Researcher: How does the starting antibody Fv sit on its target, a MoaD/ThiS family protein from Chromatiales?

Target: MQRREPDAGEKRLTLLYFAWLAKKMRKESEQVIAPASVTDVASLLQWLGQYKRGATPLFQPERLRITVNKQFTEAFTRLQDGDEVALVPSSPSPPPTPDLI

Starting design: VH: EVQLQESGAELMKPGASVKISCKATGYSITIGGIEWIKQRPGHSLEWIGEIYQRPGITYYNEKVKGKVTFTADASSNTAYMQLSSLTSEDSAVYYCARFSVSAAYWGQGTTLTVSS VL: DIELTQSPATLSVTPGDSVSLSCRASQSIDDYLHWYQQKSHESPRLLIKYASERYSGIPSRFSGSGSGTDFTLSINSVETEDFGVYFCQQDESSYHTFGGGTKLDIK

Co-folded model of the target and the binder:
Amino acid sequence: MQRREPDAGEKRLTLLYFAWLAKKMRKESEQVIAPASVTDVASLLQWLGQYKRGATPLFQPERLRITVNKQFTEAFTRLQDGDEVALVPSSPSPPPTPDLI
Amino acid sequence: EVQLQESGAELMKPGASVKISCKATGYSITIGGIEWIKQRPGHSLEWIGEIYQRPGITYYNEKVKGKVTFTADASSNTAYMQLSSLTSEDSAVYYCARFSVSAAYWGQGTTLTVSS
Amino acid sequence: DIELTQSPATLSVTPGDSVSLSCRASQSIDDYLHWYQQKSHESPRLLIKYASERYSGIPSRFSGSGSGTDFTLSINSVETEDFGVYFCQQDESSYHTFGGGTKLDIK
Repeated sequence: MQRREPDAGEKRLTLLYFAWLAKKMRKESEQVIAPASVTDVASLLQWLGQYKRGATPLFQPERLRITVNKQFTEAFTRLQDGDEVALVPSSPSPPPTPDLI
Repeated sequence: EVQLQESGAELMKPGASVKISCKATGYSITIGGIEWIKQRPGHSLEWIGEIYQRPGITYYNEKVKGKVTFTADASSNTAYMQLSSLTSEDSAVYYCARFSVSAAYWGQGTTLTVSS
Repeated sequence: DIELTQSPATLSVTPGDSVSLSCRASQSIDDYLHWYQQKSHESPRLLIKYASERYSGIPSRFSGSGSGTDFTLSINSVETEDFGVYFCQQDESSYHTFGGGTKLDIK
């Protein structure tokens, strides 16, 4: 099911959520139109942290392994329209609540 | 319709190794993981771990560290669990499963018997 | 590890009785608690997901309630096909754990 065409700088991304992250998101995949401010993996994770209330702990770069188009990448890896991004927890345990700092 | 078909029952000697297969149909194992569950007679279910063929990541229960190895083959849409250094405590039914966010699909189970 | 404690271990009833099965988690798991039925020589069958959501095809006599640490599976007017073992499972983390089970026997 296709959404609207992205504006300049926006990107249509396919996001794949794995393990406990899929459960917390209550979805295994989705297609999104990411805003122009999302230019790389790091900014994608930041934007996703605002996706649901309290979601920031779920999308910390140090807790996830990321692939872009099936290749493991770094936080600074640029994203392009049509990219497929897999978000894979590094640990079988989700992050603790914010009061664990 | 998602279906998981496991390999047949195994009779093994202590110290041997065995590899159990789980072939998926109606679902690509490159999209989501396969989990493995152990059930000894008269015991509850025990999570062994899970494998995501893409991107090639495994999670193991700490209690089975060094005992179990997961692999998967995307071309045959099949996941595998290898158990090494078998003992009588490994005698159990082993299920593969896919736990999606909306559903649970279980293989039929593979009975492993380890006897001297 | 998140421990799930089920009670009672065995429940003997006559068809038509209504029953409640308990599952208690050692720490809060919100609603990441699921109920399964397992009959002899069969793989588990999902009944209730997320504490209270009946899975597709499950009769309305099955219902679930609870959140946090205390959860209940209710079966109104037990039928003969309902006898078997019932497990709760948590997946709040990828370290899934299962309860010890409640065996529902015919009296």

Modeller: The structures and binding effects are all computed estimates, which experiments would have to confirm. H: and L: mark the binder's heavy and light chains, target residues have no prefix, and numbering is sequential along each chain.

CDR-H2 lies against the target's strands around F18 and V88. CDR-H3 and the light chain surround a basic stretch containing K23, K24 and R26, while CDR-L3 also follows the loop at P92. Each round tests a substitution against the template, the best design so far.

Researcher: L:S93, in CDR-L3, rests against P94. Would L:S93→A hurt the binder's grip?

Modeller: No, predicted binding holds steady, so the template stays. Alanine only grazes P92 and P94, suggesting that serine's contact contributes little.

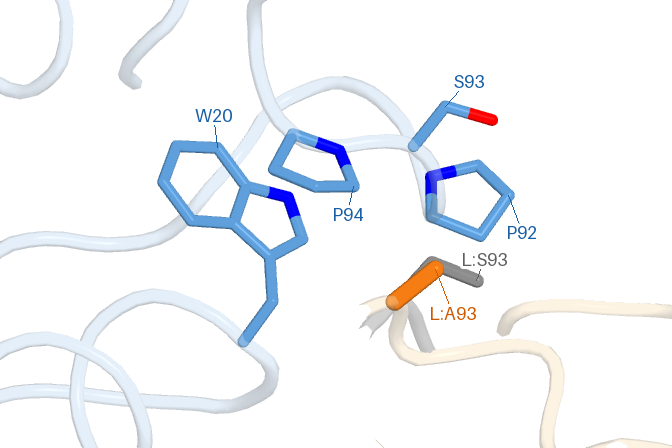
L:S93→A near W20, P92 and P94, with the old side chain gray, the new one orange and target residues blue. Here and below, any dashes link polar atoms that lie close in one sampled model; the discussion ignores those that don't recur across predictions.

Researcher: L:Y32, in CDR-L1, lies against K23, K24 and R26. What is your verdict on L:Y32→L?

Modeller: Neutral; computed binding is flat. Leucine retains only K24, so the ring's broader coverage seems dispensable.

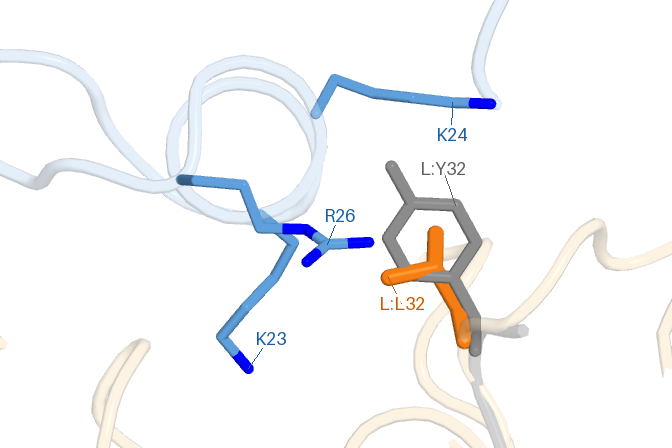
L:Y32→L beside target K23, K24 and R26.

Researcher: H:R54, in CDR-H2, forms a salt bridge with E84 but presses against the similarly charged K70. Is H:R54→Y an improvement?

Modeller: Yes, a predicted improvement, and it becomes the template. Tyrosine contacts F18, K70 and A86 and hydrogen-bonds to T67. Relief from charge repulsion and added packing on the strands probably outweigh the lost salt bridge.

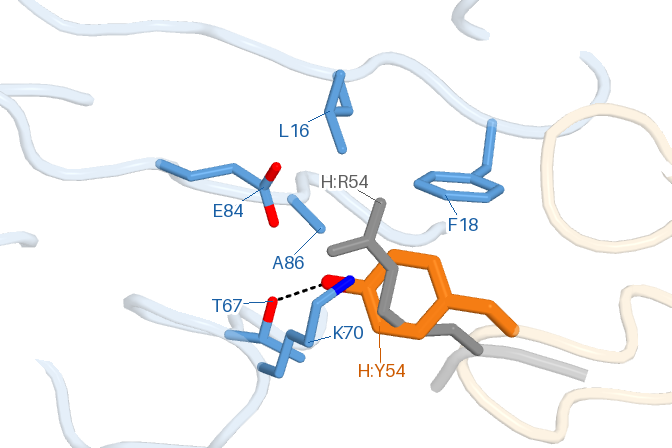
H:R54→Y among target F18, T67, K70, E84 and A86.

Researcher: Next door, H:P55 touches F18, F72 and V88. Would H:P55→K weaken binding?

Modeller: No, it is predicted to strengthen it, and joins the template. Lysine keeps the F72 contact and hydrogen-bonds to K70's backbone. Elsewhere, H:I31 gains contact with L16, H:I57 with F18 and L:E92 with K24, while H:V101 loses A22. The new bond may help, as may freeing the loop from proline's constraint.

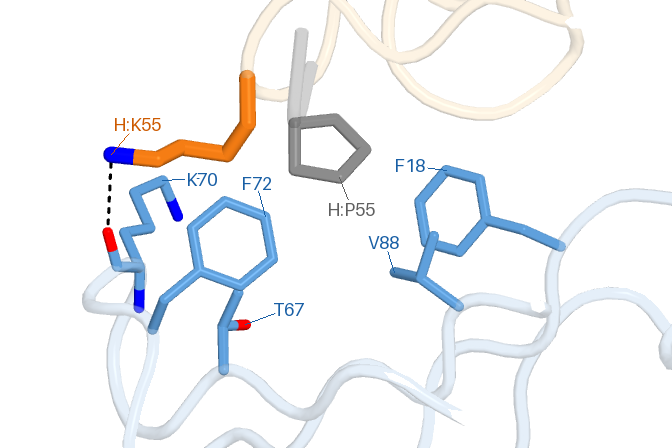
H:P55→K with target F18, K70, F72 and V88.

Researcher: L:D30, in CDR-L1, has no lasting target contact. How do you judge L:D30→E?

Modeller: Neutral; expected binding is unchanged. The longer acid also finds no stable partner.

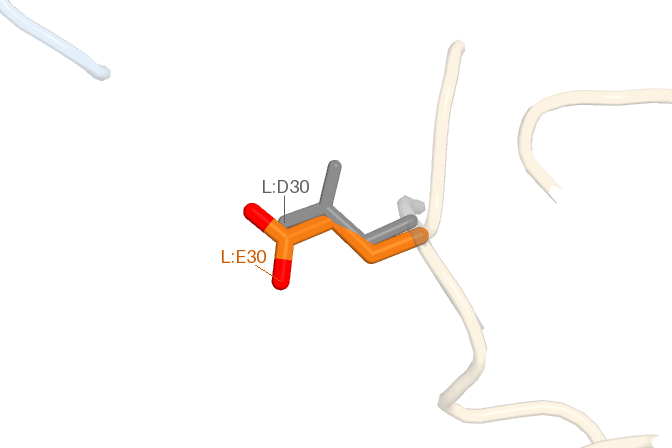
L:D30→E, with no target residue close enough to draw.

Researcher: H:Y59, in CDR-H2, nestles against A19, P89, S91 and P92 and hydrogen-bonds to P89's backbone. Does H:Y59→S improve on the template?

Modeller: No, it is a predicted step backward, so tyrosine stays. Serine sustains none of those contacts, probably because it is too short to fill the space or deliver its hydroxyl to P89.

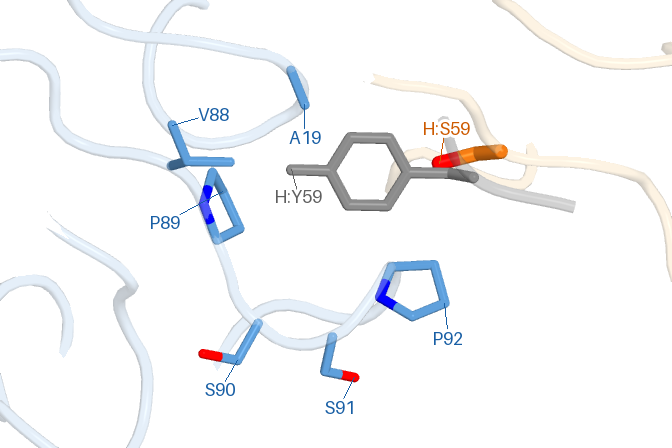
H:Y59→S facing target A19, P89, S91 and P92.

Researcher: Back at L:S93, against P94, would L:S93→T loosen the grip?

Modeller: No, modelled binding holds. Threonine only brushes P92, and H:K55 gains packing against K70. The extra methyl apparently finds nothing useful to fill.

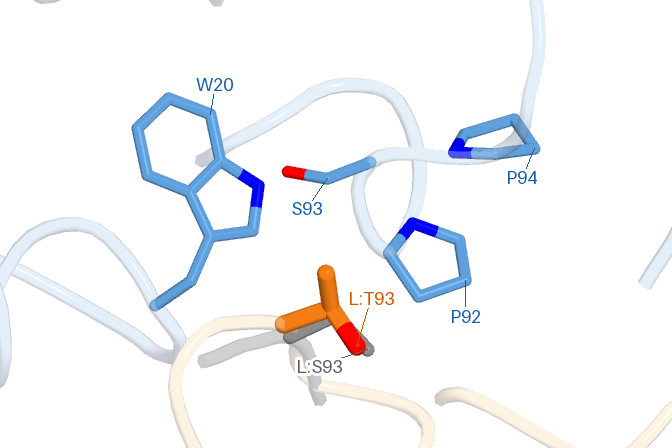
L:S93→T near target W20, P92 and P94.

Researcher: What about L:Y32→H, replacing the ring that covers K23, K24 and R26?

Modeller: Neutral in the predictions. Histidine skims K23, R26 and D99, and L:E92 loses its packing against K24. As with leucine, reduced coverage here seems affordable.

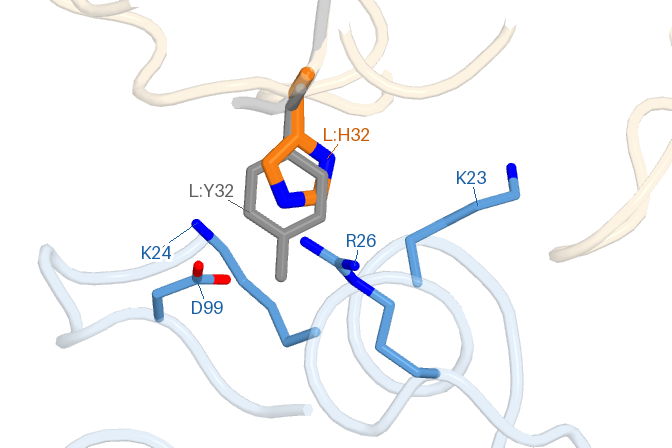
L:Y32→H with target K23, K24, R26 and D99.

Researcher: H:V101, in CDR-H3, now touches K23, R26 and K27. Is H:V101→Y a step forward?

Modeller: No, predicted binding is roughly equal. Tyrosine keeps R26 and K27 but loses K23, while L:Y32 and L:E92 lose packing against R26 and K24 respectively. Added bulk seems to unsettle contacts without benefit.

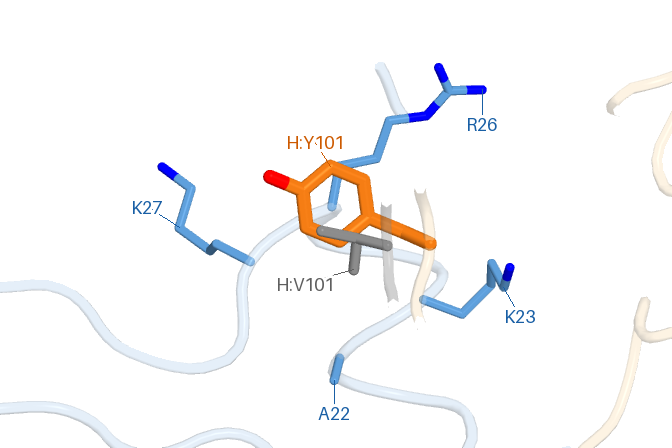
H:V101→Y beside target A22, K23, R26 and K27.

Researcher: L:E92, in CDR-L3, leans on K24 and forms a salt bridge with it. Would L:E92→Y hurt?

Modeller: No, binding is expected to hold steady. Tyrosine contacts K24 and P94, hydrogen-bonds to T97's side chain and backbone, and bonds to K24 through its own backbone. L:S93 also gains a hydrogen bond to P92's backbone. These gains may simply offset the lost salt bridge, and glutamate stays.

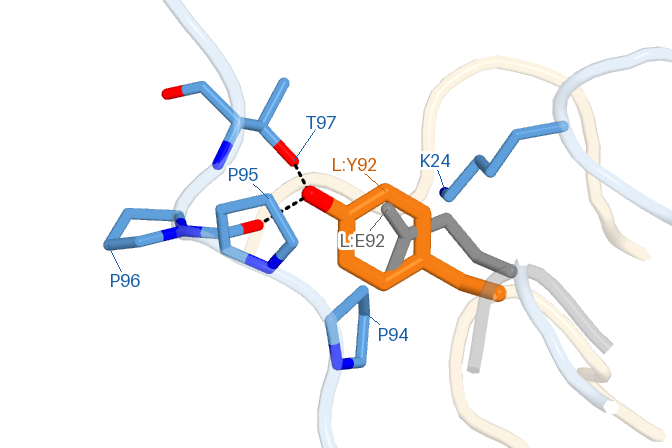
L:E92→Y among target K24, P94 and T97.

Researcher: H:Y59 still spans A19, P89, S91 and P92. What verdict does H:Y59→N get?

Modeller: Strongly unfavourable; predicted binding falls sharply. Asparagine scarcely reaches A19 and P92. Packing of H:I31 against L16 and L:E92 against K24 disappears, as does L:S94's hydrogen bond to W20's backbone. Both small polar replacements suggest the ring is an anchor, and these wider losses may explain the larger drop.

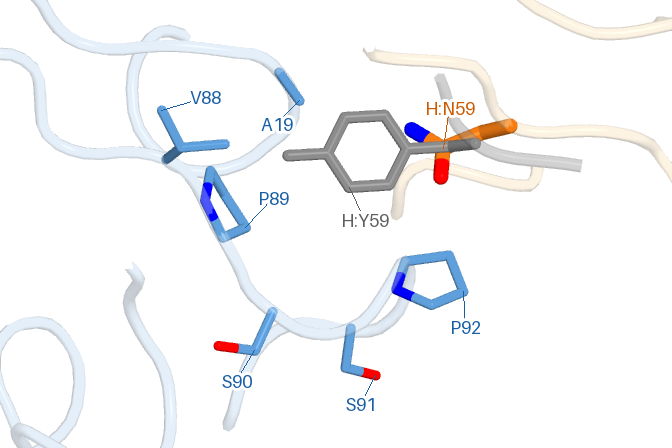
H:Y59→N facing target A19, P89, S91 and P92.

Researcher: H:T30, in CDR-H1, just grazes F18. Does H:T30→D beat the template?

Modeller: No, they are computed to be about equal. Aspartate also grazes F18, probably too lightly to matter. H:K55 gains packing against K70, while H:Y52 loses it against A19 and L:E92 against K24.

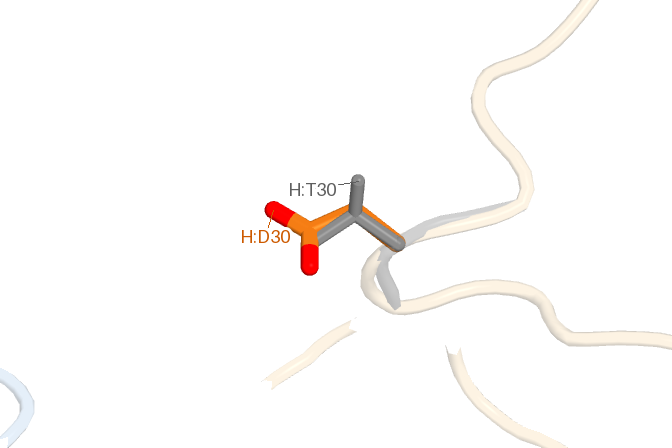
H:T30→D, with no target residue near enough to show.

Researcher: L:D31, in CDR-L1, makes a salt bridge with R26. Would L:D31→K damage the grip?

Modeller: No, predicted binding stays level. Lysine puts a positive charge near R26, but L:E53 forms a new salt bridge with that arginine, which may compensate. H:K55 gains packing against K70, while H:Y52, L:Y32 and L:E92 each lose some.

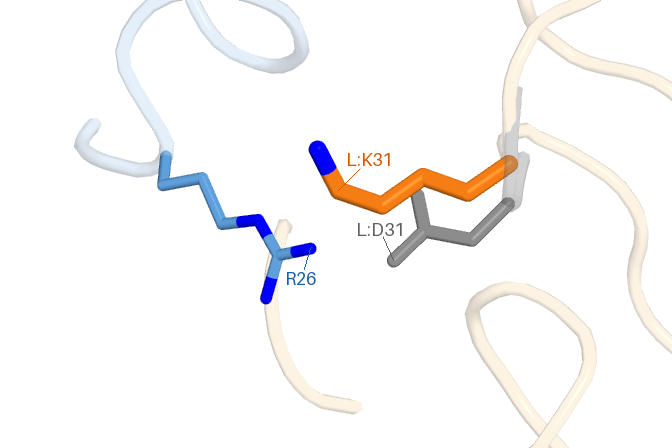
L:D31→K beside target R26.

Researcher: The adopted H:Y54 contacts F18, K70 and A86 and hydrogen-bonds to T67. How does H:Y54→H fare?

Modeller: Unfavourably; computed binding goes down, so tyrosine stays. Histidine keeps all those partners and the hydrogen bond, so its contacts don't explain the drop. Elsewhere, H:I57 and L:E92 lose packing, while H:S100 bonds to K23 and H:V101 regains A22. Perhaps the larger, less polar tyrosine ring covers this patch better.

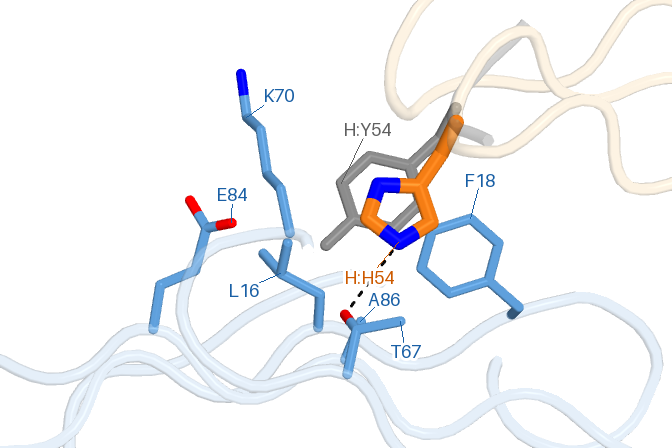
H:Y54→H among target F18, T67, K70 and A86.

Researcher: H:E50, in CDR-H2, lightly brushes A19. Is H:E50→D any better?

Modeller: No, roughly equal by prediction. The shorter acid has no persistent target contact, suggesting that touch matters little. H:K55 gains packing against K70, H:S100 and L:D91 engage K23, and H:Y52 loses packing against A19.

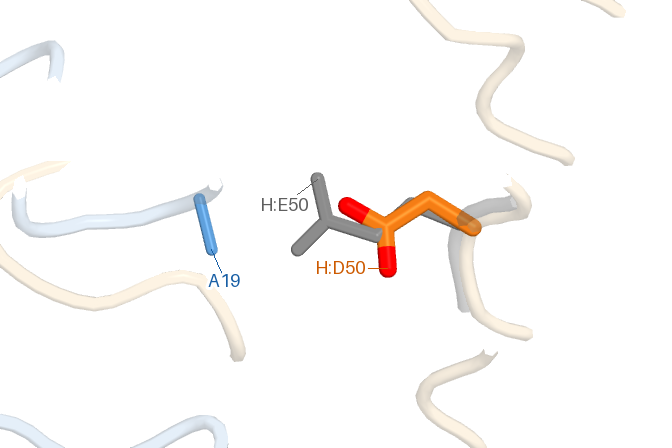
H:E50→D near target A19.

Researcher: H:G32, in CDR-H1, only just reaches E28. Would H:G32→L cost any binding?

Modeller: No, modelled affinity holds. Leucine settles against E28, which H:V101 also touches and hydrogen-bonds to. H:K55 gains packing against K70, and H:Y52 loses it against A19. A charged partner may offer leucine little reward.

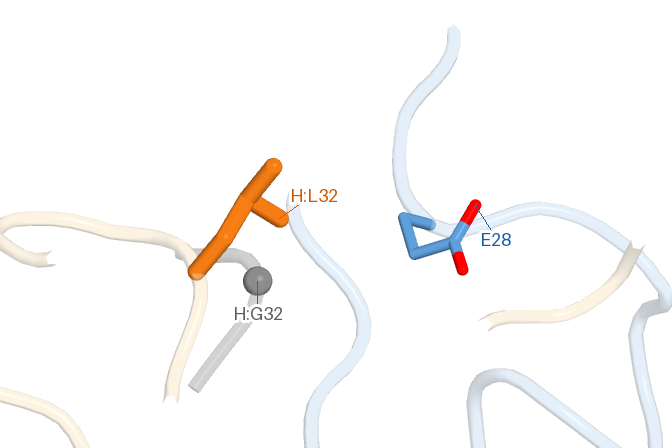
H:G32→L beside target E28.

Researcher: L:S93 still rests against P94. What is the verdict on L:S93→D?

Modeller: Neutral; predicted binding is flat. Aspartate keeps the P94 contact. Together with alanine and threonine, it suggests this position accepts various small side chains.

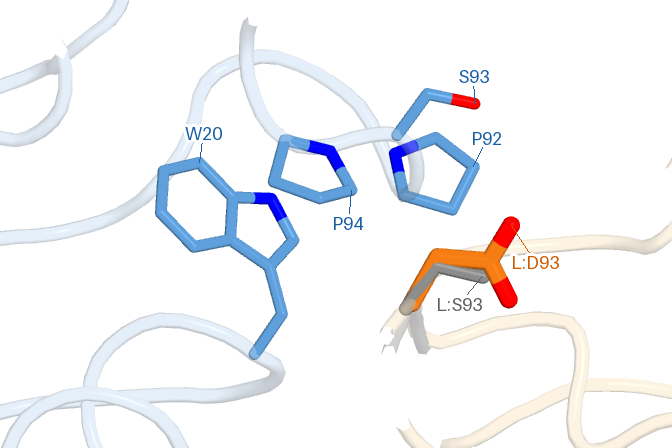
L:S93→D near target W20, P92 and P94.

Researcher: Which design comes out best overall?

Modeller: The one carrying H:R54→Y and H:P55→K. It is predicted to bind far better than the start, with a confidently modelled interface.

Final design: VH: EVQLQESGAELMKPGASVKISCKATGYSITIGGIEWIKQRPGHSLEWIGEIYQYKGITYYNEKVKGKVTFTADASSNTAYMQLSSLTSEDSAVYYCARFSVSAAYWGQGTTLTVSS VL: DIELTQSPATLSVTPGDSVSLSCRASQSIDDYLHWYQQKSHESPRLLIKYASERYSGIPSRFSGSGSGTDFTLSINSVETEDFGVYFCQQDESSYHTFGGGTKLDIK

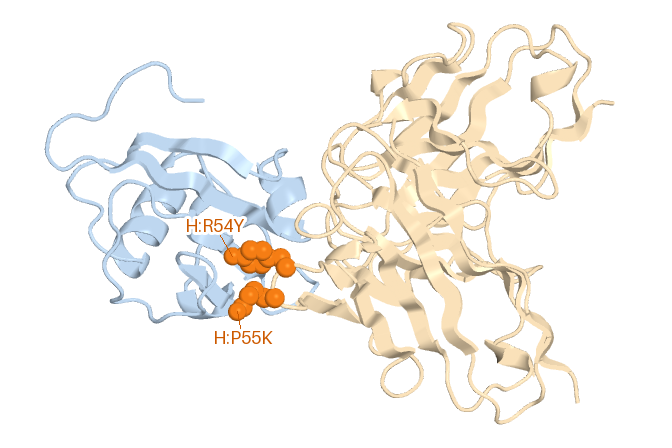
The final complex, with the target pale blue, the binder pale orange and side chains that differ from the start as orange spheres.

Researcher: So what does this target want from a binder?

Modeller: The predictions favour a close fit between CDR-H2 and the surface around F18, K70 and P89. They prefer tyrosine at H:59 and H:54, combining broad aromatic packing with a hydrogen bond, and lysine over proline at H:55, where it reaches K70's backbone. They argue against small polar residues at H:59, and arginine or histidine at H:54.

H:Y52 and L:S94 hydrogen-bond to the target's backbone, and H:E35 and H:R98 pair with K23 and E28, though no round tests their importance. Around K24, R26 and P94, the substitutions tried leave predicted binding about level, so extra contacts there should not be assumed to mean a tighter grip.